# Substitutions in a minibinder against SecA

The target was preprotein translocase subunit SecA from Microlunatus, possibly a single domain of it.

Target sequence: MGFLSRLFGRGHADDESDSADVVIQLDQELRKQQLLRLEQALDQLTTEMRECDSLDNPGWRIRVNEYARLAGEAMLVRRSEVTWDAVLDLVFEVRPLFNSDPPPGKEHLLPLQEAVLAAAEELRVLGPSERP

Starting binder: SEEIRRIFEEFREYVERNDNDFARRVYEYLRRVAEEGSIAEFRYVLRALRRILRRRAERGDRRGEALRIVEEFIDRFLEALEREERQ

Predicted starting complex, target first:
Amino acid sequence: MGFLSRLFGRGHADDESDSADVVIQLDQELRKQQLLRLEQALDQLTTEMRECDSLDNPGWRIRVNEYARLAGEAMLVRRSEVTWDAVLDLVFEVRPLFNSDPPPGKEHLLPLQEAVLAAAEELRVLGPSERP
Amino acid sequence: SEEIRRIFEEFREYVERNDNDFARRVYEYLRRVAEEGSIAEFRYVLRALRRILRRRAERGDRRGEALRIVEEFIDRFLEALEREERQ
Repeated sequence: MGFLSRLFGRGHADDESDSADVVIQLDQELRKQQLLRLEQALDQLTTEMRECDSLDNPGWRIRVNEYARLAGEAMLVRRSEVTWDAVLDLVFEVRPLFNSDPPPGKEHLLPLQEAVLAAAEELRVLGPSERP
Repeated sequence: SEEIRRIFEEFREYVERNDNDFARRVYEYLRRVAEEGSIAEFRYVLRALRRILRRRAERGDRRGEALRIVEEFIDRFLEALEREERQ
């Protein structure tokens, strides 16, 4: 009962459910600032990742390249009219570097990872003025 | 709403059985949207994800099977919402 008793019981529910194809108007200035924060967090993380381990390690290189690509994508999304589809498409690729404790010698990357994840989380949430 | 609950339970079981990171992240996001948002917001997010997944499938994303299965769950959510709306 707990999960179901909380379904759709919050926020500003749509009374009639007849707005199925409503296009959400995003706060462009806010979203561009959020995308810039994500881009900057990804840049900081990739910079430290390149410095703290060898890119000859293919597993490490893959993750560095993944985050660098996402930083570039954040920049591209920010440069034009920001849409919900573009935001979601981008942020669904943002995932933790470490799923648990970092390896020895990489603990300093945790705050950088958390900055990336926090920036992505801001982007996943519709603001009050953006909710349908 | 019981239909939505069943779909979430099946989705969770798929995620646990297959240990697929993408499917897990979609499941957790949709669960949060359903718990914290409105029906209109849930529907809007589902439609956006469906568009995204269809475009990724057209591009040959290497996660193709997982993308297809997640898209099927999204379609089932949208169909369930439509059925509840008609009633």

All structures and binding outcomes here were computed, and none was measured in an experiment.

## 1. Ile39 to Ala

The mutant Ile39 to Ala was predicted to preserve affinity, and the starting binder remained the template, the best design so far. In the binder's third helix, Ile39 had rested against target Phe8, whereas the much shorter alanine made no lasting contact. Binder Arg59 gained a salt bridge to target Asp89. The hydrophobic contact was apparently dispensable, or its loss was offset.

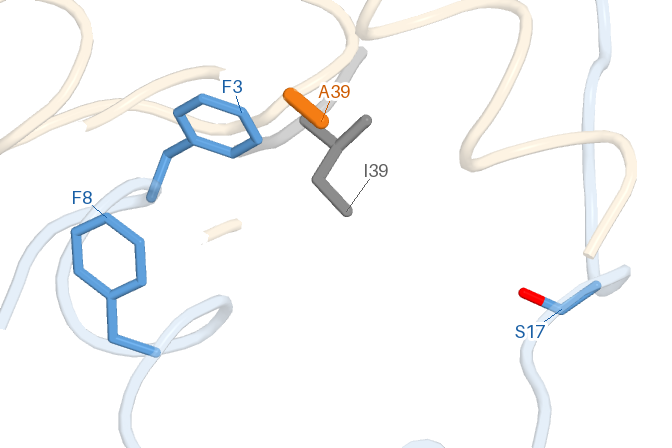
Ile39 to Ala near target Phe3, Phe8 and Ser17, with the old side chain gray, the new one orange and target residues blue. These views use one predicted model apiece and draw its polar contacts as dashes; the discussion ignores those that don't recur across predictions.

## 2. Arg43 to Lys and Tyr44 to Ile

With Arg43 to Lys and Tyr44 to Ile, predicted binding roughly equaled that of the template, which was retained. Both lay in helix 3. Arg43 had leaned on target Ala20, while lysine formed a salt bridge with Asp15. Tyr44 had touched target Ile24 and Trp84; isoleucine kept Ile24 and traded Trp84 for Val22 and Pro132. Binder Leu49 lost contact with target Leu88, so gains and losses may have canceled.

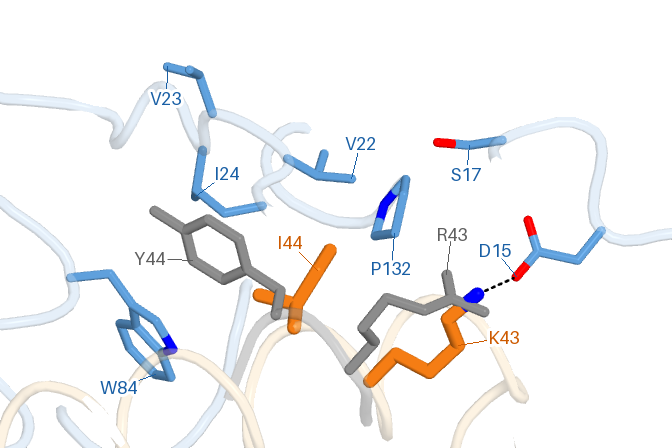
Tyr44 to Ile and Arg43 to Lys, with target Asp15, Val22, Ile24, Trp84 and Pro132 among the residues shown.

## 3. Ala40 to Leu and Glu85 to Pro

Ala40 to Leu with Glu85 to Pro weakened predicted affinity and was discarded. In helix 3, Ala40 had sat against target Pro132, which leucine only grazed. In helix 4, proline lost the faint contact of Glu85 with target Ser17. The binder shifted, and its Ala34 lost a backbone hydrogen bond to target Phe8. Leucine may have been too bulky, or proline may have disturbed its helix; the pair could not be separated.

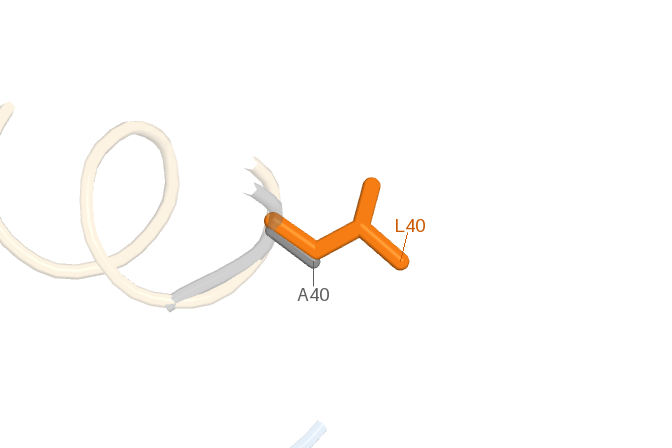
Ala40 to Leu, with the old binder laid onto the new pose and no target residue near enough to draw.

## 4. Arg47 to Tyr

The variant Arg47 to Tyr was classed as affinity-lowering in the prediction and was dropped. From helix 3, arginine had formed a salt bridge with target Asp21 and a hydrogen bond to the backbone of Ala20. Uncharged tyrosine found no stable partner. The binder moved, losing contacts from Arg31 to target Phe3 and from Ala34 and Phe42 to target Phe8. Arg47 probably helped hold this part of the target in place.

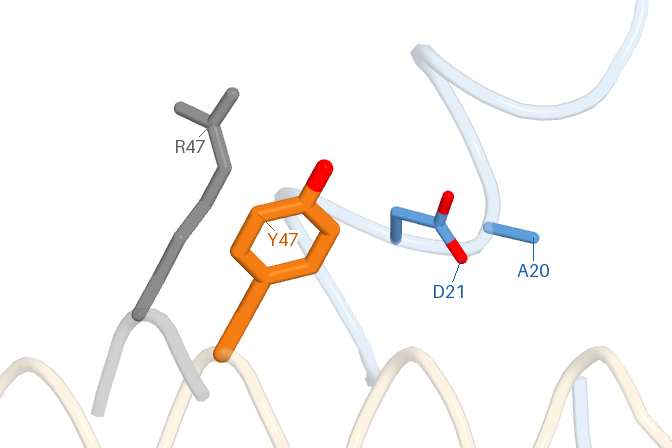
Arg47 to Tyr beside target Ala20 and Asp21.

## 5. Asn20 to Asp and Glu82 to Arg

Asn20 to Asp with Glu82 to Arg was computed to bind about as well as the template, which stayed. Loop position 20 had no regular target partner either way, and Arg82 in helix 4 merely brushed target Asp18. Binder Glu35 gained a backbone hydrogen bond to target Gly9, and Arg47 a salt bridge to Asp18, without evident benefit.

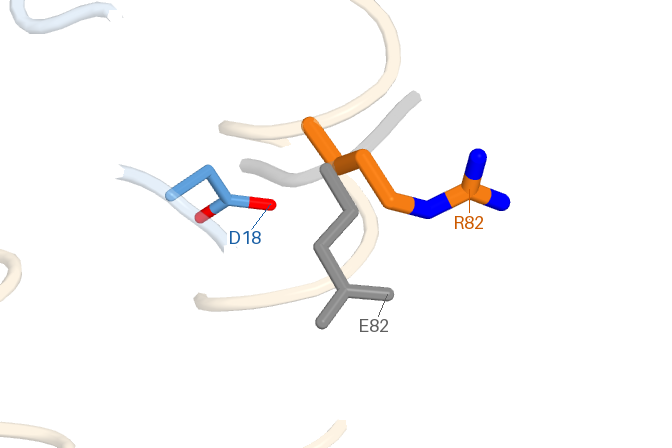
Glu82 to Arg near target Asp18.

## 6. Arg31 to Trp

Arg31 to Trp left predicted affinity about where it was and was not adopted. In helix 2, arginine had lain against target Phe3, while tryptophan lay against neighboring Leu4. An arginine's aliphatic stem and an indole ring can both cover hydrophobic surface, so this looked like an even exchange.

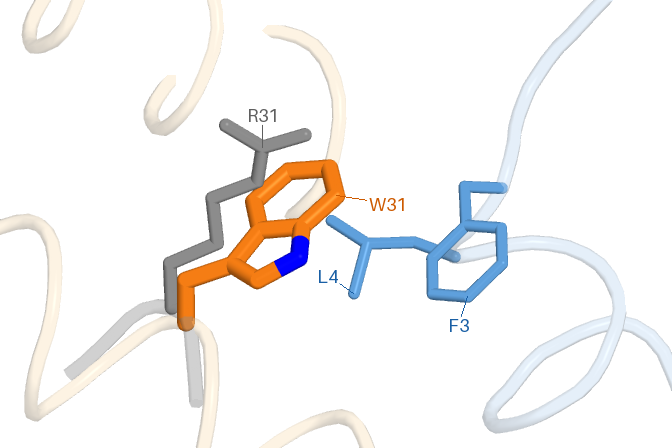
Arg31 to Trp beside target Phe3 and Leu4.

## 7. Ala48 to Phe and Arg55 to Met

The mutant combining Ala48 to Phe and Arg55 to Met was predicted to be strongly affinity-lowering and was rejected. No reliable binding arrangement emerged, so its contacts could not be read. In the template's third helix, Ala48 had lightly touched target Trp84, Asp85 and Leu88, and Arg55 had formed a salt bridge with Asp85. A phenyl ring may have crowded that space, and methionine could not supply the charge. Either or both could have been responsible.

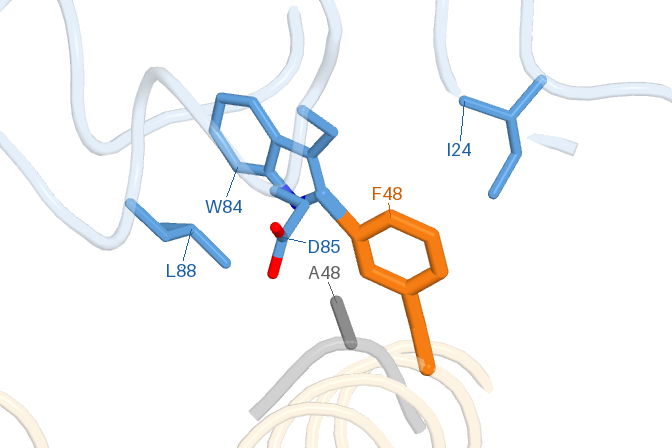
Ala48 to Phe with target Ile24, Trp84, Asp85 and Leu88.

## 8. Gly37 to Asp

Compared with the template, Gly37 to Asp was far worse in predicted binding and was set aside. Glycine, in the loop between helices 2 and 3, had only skimmed target Phe8 and Arg10. Aspartate gained a salt bridge to target Arg131 and a backbone hydrogen bond to Phe3, but the pose changed. Binder Ala34 switched its hydrogen bond from target Phe8 to Phe3, and Ile39 left Phe8. The turn may have needed glycine's backbone freedom more than any new contact.

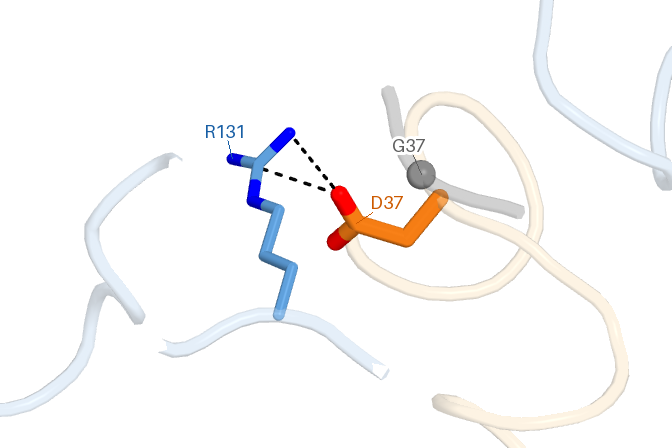
Gly37 to Asp with target Arg131.

## 9. Tyr44 to Val

Tyr44 to Val improved predicted affinity, and this mutant became the template. Valine kept the contact with target Ile24, gave up Trp84 and gained Pro132. A compact hydrophobic side chain plausibly fitted between Ile24 and Pro132 better than a large ring. Isoleucine had made similar contacts in mutant 2 without a gain, but it was slightly larger and came with Arg43 to Lys, either of which might explain the difference.

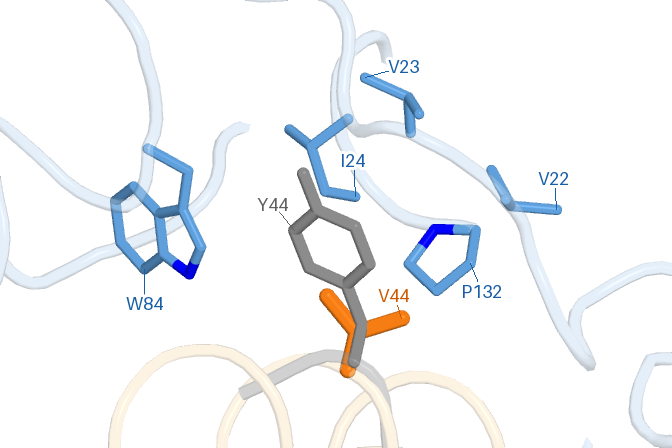
Tyr44 to Val among target Val22, Val23, Ile24, Trp84 and Pro132.

## 10. Arg5 to Ala

The variant Arg5 to Ala was rated affinity-preserving in the prediction, so the Val44 template stood. Arg5, in helix 1, had rested on target Leu7, and alanine lost that contact. Hydrogen bonds from binder Ala34, Glu36 and Gly37 to target Phe8 and Arg10 also disappeared. Meanwhile, binder Val44 reached target Val22, and Glu85 hydrogen-bonded to target Ser19. The target's N-terminal stretch seemed able to rearrange somewhat at little cost.

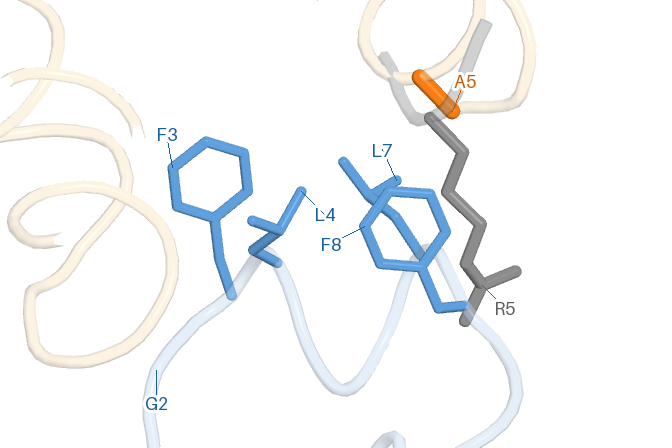
Arg5 to Ala near target Phe3, Leu4, Leu7 and Phe8.

## 11. Gly37 to Ile

Gly37 to Ile fell far below the template in computed affinity and was not kept. In this template, glycine had formed backbone hydrogen bonds with target Gly9 and Arg10; isoleucine only grazed target Arg6. The binder shifted, and its Ala34, Glu36 and Ser38 lost contacts with target Phe8, Arg10 and Gly11. With a charged and a hydrophobic replacement both faring badly, the likeliest inference was that this turn needed glycine's small size or flexibility.

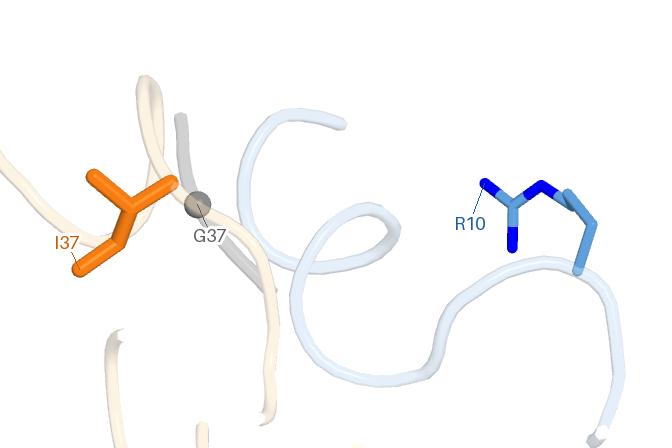
Gly37 to Ile near target Arg10.

## 12. Ile39 to Tyr

Ile39 to Tyr made little difference to predicted affinity, and the template was unchanged. Tyrosine kept the contact with target Phe8, added one with His12 and formed a backbone hydrogen bond to Gly11, while binder Ser38 lost its contact with Gly11. Together with the earlier alanine, this suggested that size mattered little at position 39.

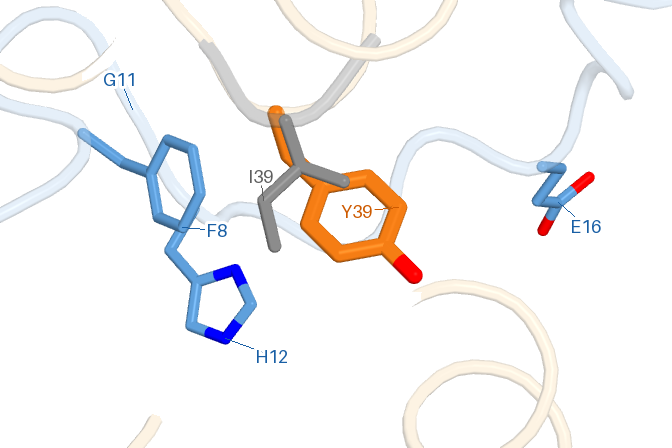
Ile39 to Tyr with target Phe8, Gly11, His12 and Glu16.

## 13. Arg51 to Leu and Ile52 to Phe

Arg51 to Leu with Ile52 to Phe was predicted to be sharply affinity-lowering and was abandoned. The binder could not be placed on the target with any certainty. In helix 3, Arg51 had formed a salt bridge with target Asp85, and Ile52 had nestled against Asp85, Leu88 and Asp89. Like mutant 7, this one removed a positive charge and added a ring facing the same target helix, leaving the two possible causes entangled.

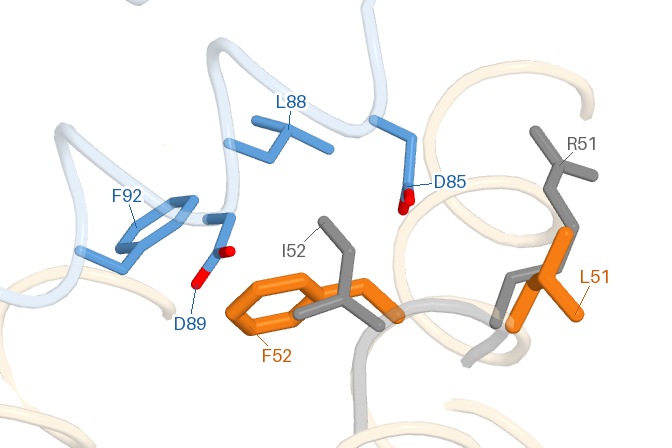
Ile52 to Phe and Arg51 to Leu facing target Asp85, Leu88, Asp89 and Phe92.

## 14. Phe22 to Tyr and Val45 to Asn

Phe22 to Tyr with Val45 to Asn surpassed the template in predicted binding and replaced it. In helix 2, a glancing contact with target Phe92 became proper packing. In helix 3, Val45 had hardly reached target Trp84, whereas asparagine hydrogen-bonded to it, as an amide can to an indole NH. Binder Arg25 also settled against Phe92, and Ala34 against target Phe8, although binder Gly37, Ser38 and Arg56 each lost a contact. Either substitution, or both, could have produced the gain.

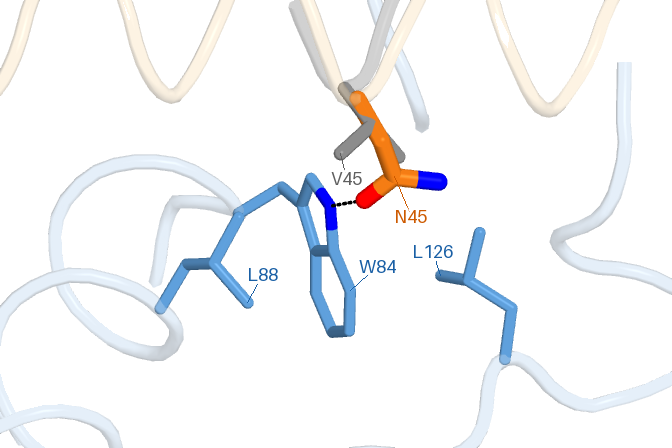
Val45 to Asn with target Trp84, Leu88 and Leu126.

## 15. Val26 to Ile and Arg86 to Gln

Val26 to Ile with Arg86 to Gln left predicted affinity essentially as it was, and mutant 14 remained the template. In helix 2, isoleucine contacted target Phe92 as valine had, while position 86 in helix 4 had no persistent partner either way. The pose shifted, reshuffling contacts with target Phe3, Leu4 and Phe8 and bringing binder Asp61 near the like-charged target Glu93. The extra carbon at position 26 was apparently tolerated.

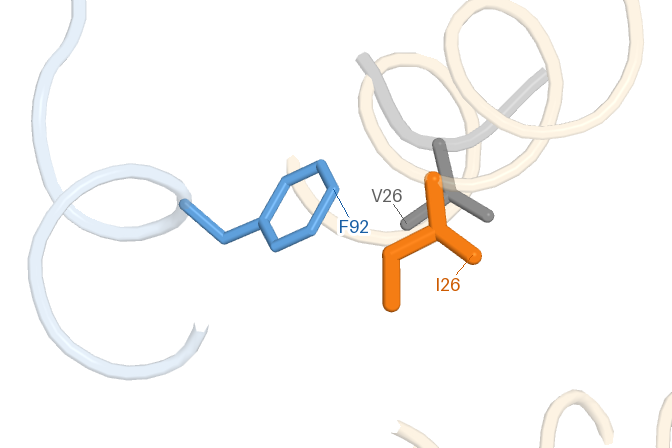
Val26 to Ile beside target Phe92.

## 16. Arg24 to Glu

The mutant Arg24 to Glu was predicted to be affinity-preserving and was not carried forward. Neither side chain at this helix 2 position engaged the target consistently, which probably explained why reversing the charge mattered so little. Binder Leu49 lost its contact with target Leu88 without an evident penalty.

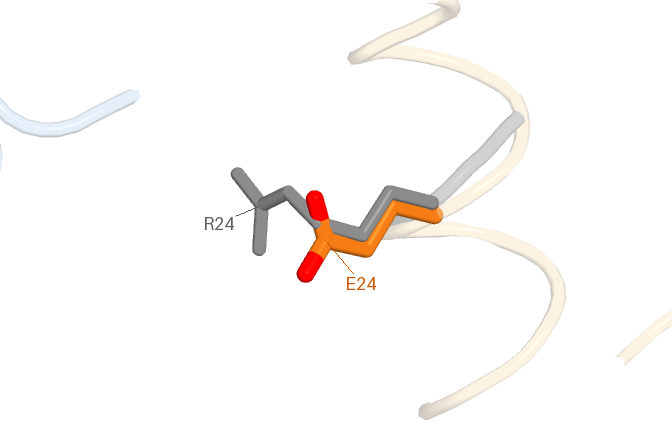
Arg24 to Glu, with no target residue near enough to draw.

## What the predictions favored

The best design was mutant 14, carrying Phe22 to Tyr, Tyr44 to Val and Val45 to Asn. It was predicted to bind far better than the starting binder, with a confidently modelled interface.

Final binder: SEEIRRIFEEFREYVERNDNDYARRVYEYLRRVAEEGSIAEFRVNLRALRRILRRRAERGDRRGEALRIVEEFIDRFLEALEREERQ

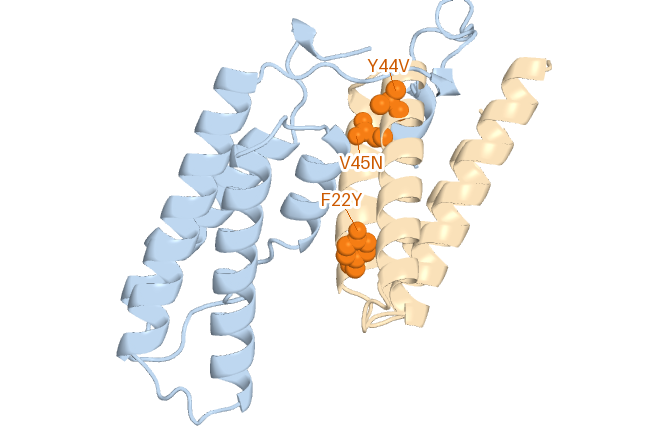
The final complex, with the target pale blue, the binder pale orange and side chains that differ from the start as orange spheres.

The predictions favored a hydrophobic center ringed by complementary charges. Binder Tyr22, Arg25, Val26, Tyr29 and Leu49 covered target Phe92, while Tyr29, Leu49 and Ile52 met Leu88. Binder Arg51, Arg55, Arg56, Arg59 and Arg63 paired with target Asp85, Asp89 and Glu93, with further salt bridges from Arg32 to target Glu121 and Glu41 to target Arg131. Many of these positions were never varied, so their importance was inferred from contacts alone.

The clearest preferences were compact valine at binder position 44, against target Ile24 and Pro132, glycine at 37, and arginine over tyrosine at 47, near target Ala20. Tyr22 and the hydrogen-bonding Asn45 were favored as a pair. Binder positions 5, 20, 24, 26, 31, 39, 82 and 86 tolerated the substitutions tried.

The predictions argued against combining Leu40 with Pro85 and, more strongly, against replacing Gly37 or placing a bulky ring at 48 or 52 while removing a nearby arginine that faced the target's acidic helix.